# Side-chain replacements in a minibinder against a bacterial SRPBCC family protein

Target, an SRPBCC family protein: MAKSYYSTVFEQSAEQVWAVIRDFNSYPVWFEGVSESHIKDGKAGDAVGAIRDVRLGETDVHHIQRLLAHSDIERAYTYEFCEPFPYPTRNCQMTLCVTPIIDGKRAFVEWWVTFDCEPAEYEHWTHYFAHNVYAKGLESLRSYLESKYPSEQK

Starting binder, 93 residues: VSAALLRLAQLAGRRAARLAREEKGIEDAFFGPPFAIAEDGDGKLWVINENEKSKADYFTELEQVSDTEYHTTAFDPSGNELATGTVDADDDD

Structure prediction before any mutation:
Amino acid sequence: MAKSYYSTVFEQSAEQVWAVIRDFNSYPVWFEGVSESHIKDGKAGDAVGAIRDVRLGETDVHHIQRLLAHSDIERAYTYEFCEPFPYPTRNCQMTLCVTPIIDGKRAFVEWWVTFDCEPAEYEHWTHYFAHNVYAKGLESLRSYLESKYPSEQK
Amino acid sequence: VSAALLRLAQLAGRRAARLAREEKGIEDAFFGPPFAIAEDGDGKLWVINENEKSKADYFTELEQVSDTEYHTTAFDPSGNELATGTVDADDDD
């Protein structure tokens, strides 16, 4: 089992960040490269068991994902890939988590996946998720949050 | 933020930077103000190095294991472990 991880600090509060990302269906709002997201059967974006169909760009590539856990108190949710799996990885469980910085103004955000794959591919997928997905996704979120909640410049 | 918390954060951050240099050869690891502290719902603390003199970005997780002792784990933003250790909040550094 491997873990791929990325974290960063946002200039917006944990409440502001969580308000945007807590909706399992919110990727098109903030995640550049995701063009559509639709939750099946009319379920809410905080309902455990919700299944989202995420479309990448202007392509016909879709990722199907299930919400496994959601906590407003902990500002975190966990999800998994459904078949057809988008990568040659297994047992993927992904978590987004927002932790307040004690200055009351900023937030520490973590995004990670635990997974299995062929041993020769662990380094590739570990780098891919952290760099090509999570780091890029969180920089996209930064741009969105700065436009929505302009921070005071240091 | 209490003075005790600030001293703990400084101790943990300096310890992590020293271990990253000595054990991992990351010679550009440096800790000092400014830094940030995050606290999660389980009481776990994170010390975030924001000092621009350090070219190695890292975050130090502290998990309390007794009244004064904390396990520390430092990692970079991609989750690579840079150092592990313990600090005692009552120790003078």

The site comprises target strand residues K3, Y5, S7, T8, V9, T99, P100, F108 and E110, and loop residues I73, E74, I101, I102 and R106. The starting binder's first strand forms a backbone hydrogen bond with target I102, and side chains from three binder strands gather around target F108.

All structures and binding outcomes here are computed predictions, not measurements. Each candidate is built on and compared with the parent, the best design so far.

## 1. D40K and W46R

Q: Binder D40, in the first strand, grazes target T99, while W46, in the second, rests against target F108 and E110. How do D40K and W46R together alter the interaction?

A: The predicted interaction is enhanced, and this candidate becomes the parent. K40 packs against and hydrogen-bonds to T99, R46 retains the F108 contact, and both form salt bridges with E110. Binder A38 loses target I101, and binder F59 loses F108. Positive charge probably suits the acidic E110, but neither replacement can be credited alone.

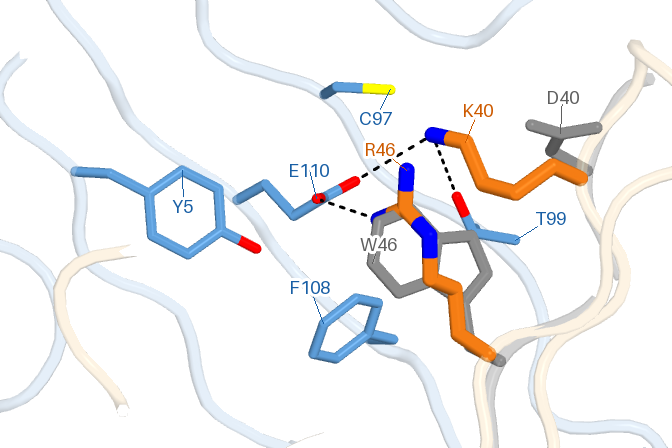
D40K and W46R near target T99, F108 and E110, with old side chains gray, new ones orange and target residues blue. Only one of the repeated predictions is pictured each time, with dashes for its possible hydrogen bonds; a bond that most other predictions lack is treated as absent in the text.

## 2. I48Y

Q: Binder I48, in the second strand, sits against target V9 and F108. Could I48Y cost the binder some of its grip?

A: Yes, the predicted grip loosens greatly, so I48 stays. The candidate cannot be placed reliably on the target, leaving its contacts unknown. A large ring with a polar hydroxyl may fit this hydrophobic spot poorly.

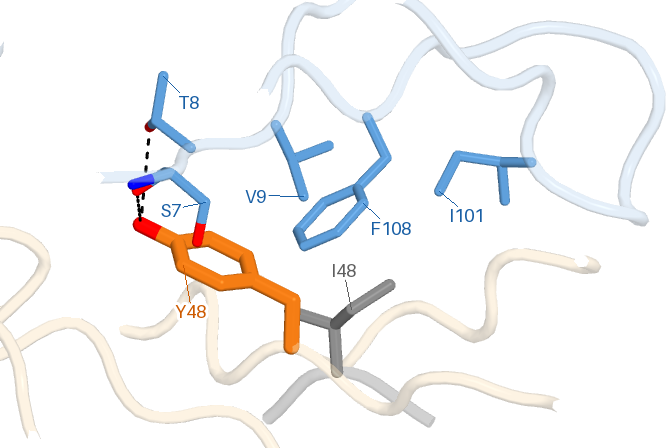
I48Y with target V9, I101 and F108.

## 3. I48W

Q: Can I order I48W, replacing the same isoleucine beside target V9 and F108, without worrying about losing binding?

A: No, binding is predicted to drop, and the parent stands. Again the modelled placement is uncertain. Both aromatic replacements fare badly, suggesting limited room, although size alone does not explain why tyrosine costs more.

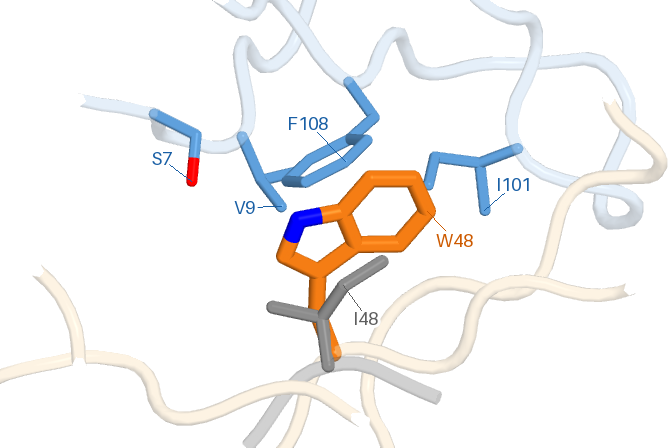
I48W laid onto the parent's pose, with target V9, I101 and F108.

## 4. G41P

Q: Binder G41, in the loop after the first strand, just brushes target E74. G41P: keep or toss, binding-wise?

A: Keep; predicted binding improves greatly. P41 settles against E74, although the salt bridge from binder K40 to target E110 disappears. Proline offers more contact surface than glycine and restricts the backbone, which may hold the loop in a shape suited to binding.

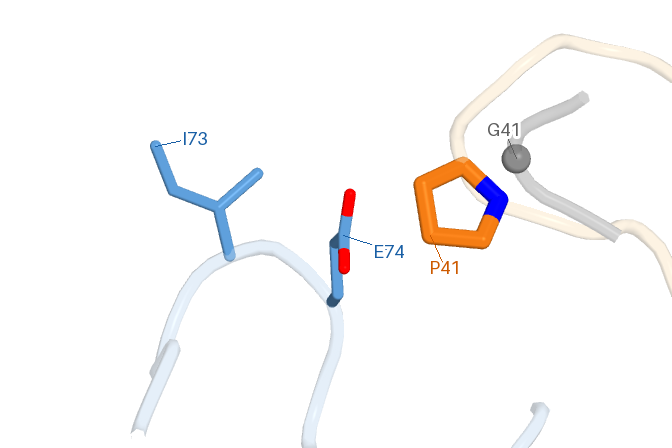
G41P with target I73 and E74.

## 5. D57L

Q: Binder D57, in the third strand, has no lasting contact with the target. Can you tell me how binding shifts, if at all, with D57L?

A: Predicted binding shifts upward, and the replacement carries forward. L57 lies against target T8. Elsewhere, binder F35 gains contact with target V9 and a backbone hydrogen bond to target R106, binder F59 regains target F108, and binder E50 loses its salt bridge with R106. Leucine plausibly covers threonine's methyl group better than a charged aspartate can, though the other adjustments may contribute.

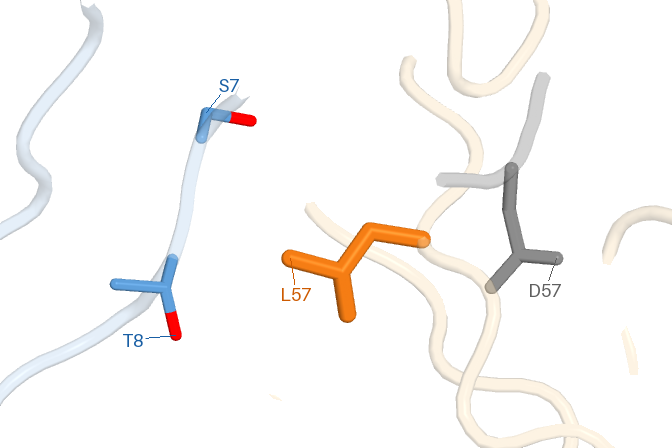
D57L with target S7 and T8.

## 6. P77I

Q: Binder loop residue P77 only skims target Y5 in this parent. How does P77I alter the interaction?

A: The predicted interaction is sharply diminished, so proline remains. I77 makes glancing contact with target Y5 and Y6, which does not explain the loss. The loop may accommodate a bulky, branched residue poorly.

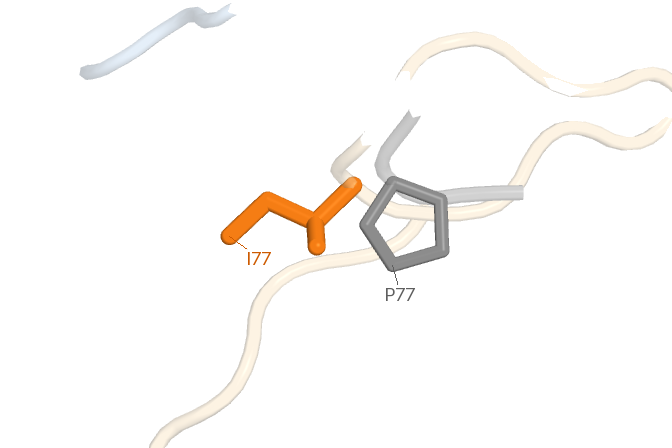
P77I, with no target residue near enough to draw.

## 7. F59T

Q: Binder F59, in the third strand, leans on target Y5 and F108. Could F59T cost the binder some grip?

A: No, the modelled grip tightens, giving a new parent. T59 keeps F108 and gives up Y5, while binder I48 recovers a contact with target V9 that had lapsed. Threonine favors strands, and its smaller size may let neighboring residues seat better.

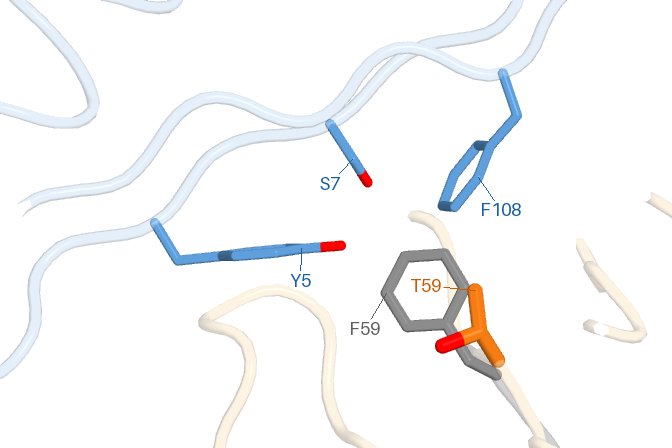
F59T with target Y5, S7 and F108.

## 8. R46Q

Q: Binder R46 lies against target F108 and forms a salt bridge with target E110. Can I order R46Q without worrying about binding?

A: Yes, binding is expected to hold steady, though the parent retains arginine. Q46 still meets F108, but the salt bridge goes, as does the contact between binder I48 and target V9. The charge pair therefore appears dispensable here.

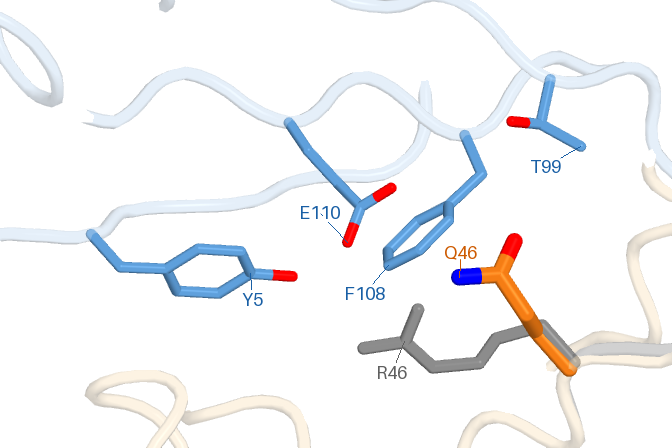
R46Q with target F108 and E110.

## 9. P77S

Q: Binder P77 still makes only faint contact with target Y5. P77S: keep or toss?

A: Either; predicted binding is essentially unaffected, and the parent stays as it is. S77 touches Y5 just as lightly. Since serine is tolerated, losing proline's rigidity is unlikely to account for the isoleucine result.

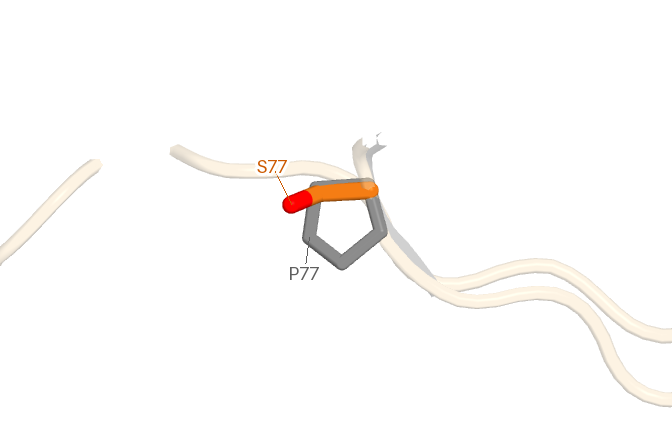
P77S, with no target residue within drawing range.

## 10. I37W

Q: Binder I37, in the first strand, both packs against target I102 and shares a backbone hydrogen bond with it. How does binding shift, if at all, with I37W?

A: Predicted binding shifts steeply downward, so I37 stays. W37 preserves both contacts, but binder V1 loses I102, binder A38 loses target F108, and binder E39 loses its backbone hydrogen bond with target P100. The large ring probably disturbs how the whole strand lies on the target.

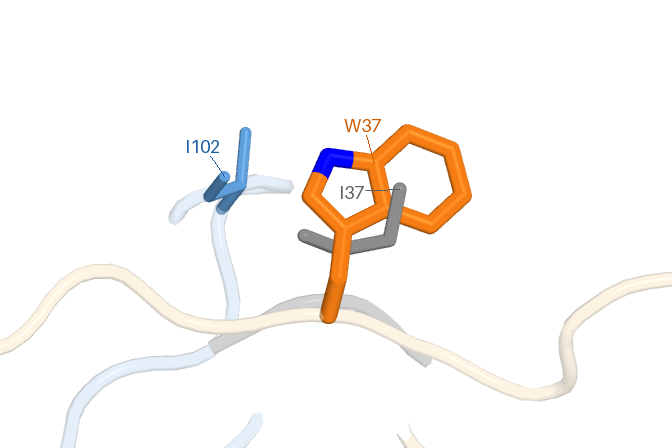
I37W with target I102.

## 11. V65R

Q: Binder V65 sits in a loop without any consistent target contact. How does V65R alter the interaction?

A: It leaves the predicted interaction about the same and is not carried forward. R65 also finds no stable partner on the target, presumably because it lies outside the interface.

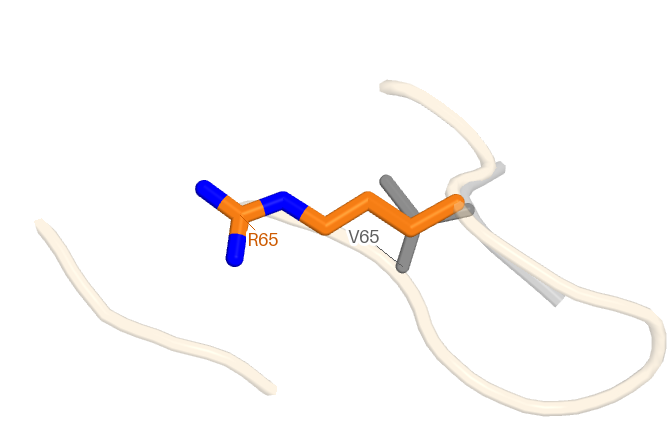
V65R, with no target residue close enough to show.

## 12. F35Y

Q: Binder F35, in the first strand, rests on target V9 and makes a backbone hydrogen bond to target R106. Could F35Y cost some grip?

A: No, the computed grip stays much as before, and the parent keeps F35. Y35 loses both interactions and merely grazes R106. Those contacts may contribute little, but the structure does not settle why their loss is tolerated.

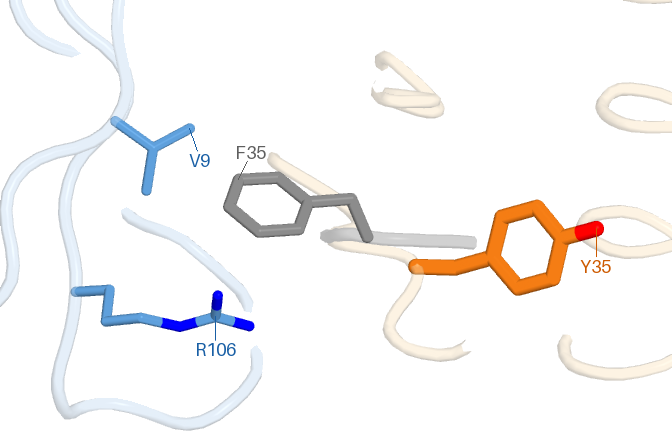
F35Y with target V9 and R106.

## 13. V1S

Q: Binder V1, at the start of the chain, lies against target I102. Can I order V1S without fear of losing binding?

A: Yes, predicted binding holds steady, and the parent is unchanged. S1 has no persistent target contact. Chain ends are often mobile, so the valine's contact may be worth little.

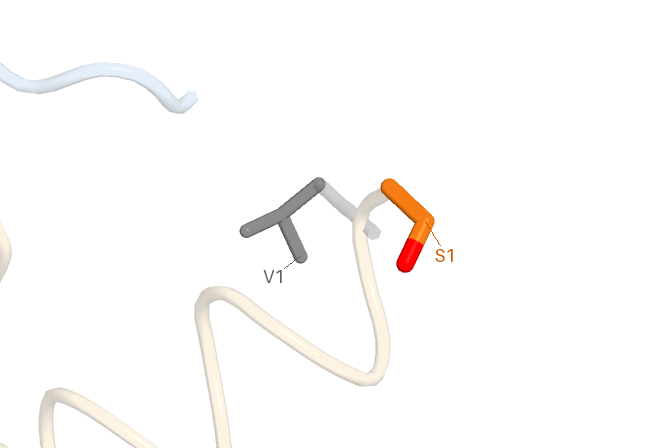
V1S, with the parent laid onto the candidate's pose and no target residue near enough to draw.

## 14. E39K

Q: Binder E39, in the first strand, shares a backbone hydrogen bond with target P100. E39K: keep or toss, binding-wise?

A: Keep; predicted binding improves, and this candidate becomes the parent. K39 makes the same backbone bond, so direct contacts do not explain the gain. Reversing a charge on this acidic binder might ease longer-range repulsion from acidic target residues.

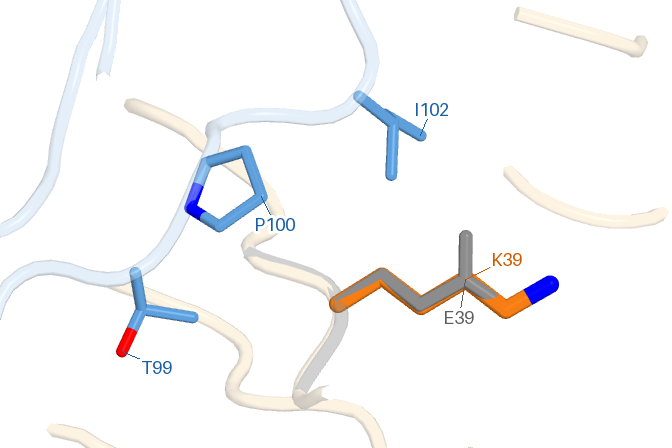
E39K with target T99, P100 and I102.

## 15. P77W

Q: Binder P77 continues to brush target Y5 from its loop. Can you tell me whether binding shifts with P77W?

A: It shifts downward in the prediction, so P77 remains. W77 likewise only brushes Y5, offering no explanation through contacts. Taken with isoleucine and serine, it suggests that this position tolerates small residues better than large hydrophobic ones.

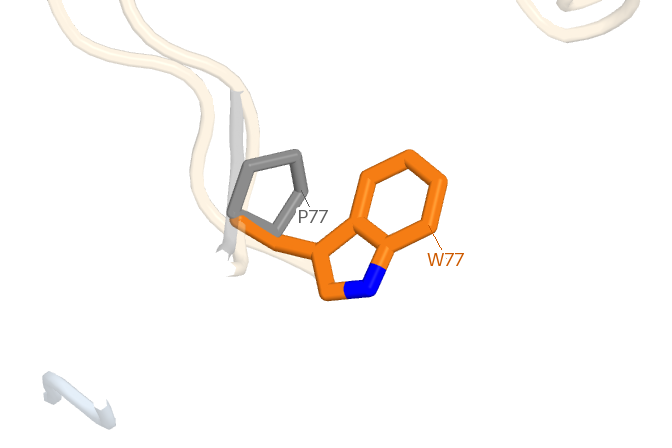
P77W, with no target residue close enough to appear.

## 16. I37M

Q: Binder I37 holds target I102 through packing and a backbone hydrogen bond. How does I37M alter the interaction?

A: The predicted interaction is diminished, and the parent stands. M37 retains both contacts, so the cause is not evident from them. Like tryptophan, methionine lacks isoleucine's branching next to the backbone, which may support the strand and its fit against I102.

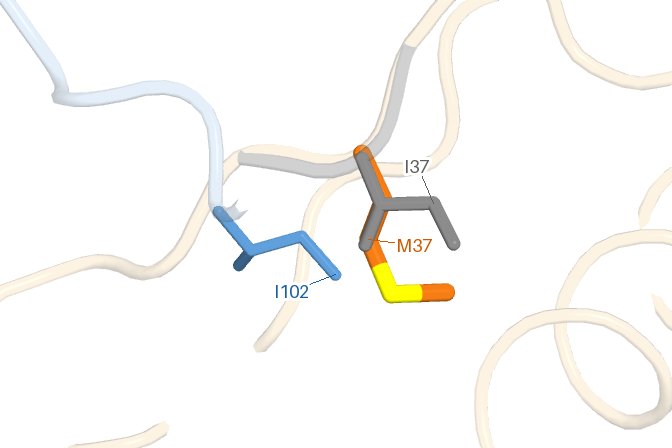
I37M with target I102.

## What the target wants

The best design overall is candidate 14: VSAALLRLAQLAGRRAARLAREEKGIEDAFFGPPFAIAKKPDGKLRVINENEKSKALYTTELEQVSDTEYHTTAFDPSGNELATGTVDADDDD

It carries E39K, D40K, G41P, W46R, D57L and F59T. It is predicted to bind far better than the start, and its interface is modelled with confidence.

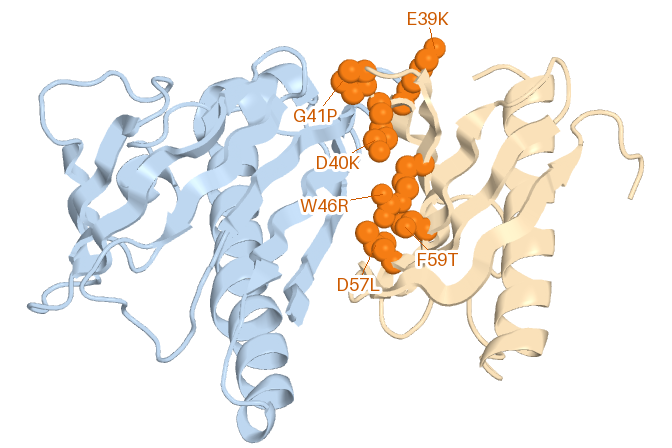
The final complex, with the target pale blue, the binder pale orange and side chains that differ from the start as orange spheres.

The predictions favor a binder strand whose backbone pairs with target I102 and P100 through positions 37 and 39. Among the residues tried, isoleucine is preferred at 37 and lysine at 39. Alongside them, the small binder residues A36 and A38, never varied, cover target I101, T99 and F108.

Around target T8, V9 and F108, the predictions favor moderately sized, nonaromatic side chains: binder I48, L57 and T59. They strongly favor proline over glycine at 41, against target I73 and E74. Binder K40 and R46 are favored as a pair, although salt bridges to target E110 appear optional.

The replacements to avoid, by the same predictions, are aromatic rings at binder position 48, tryptophan or methionine at 37, and large hydrophobic residues at 77. Positions 1, 35 and 65 accept the replacements tried with little predicted effect.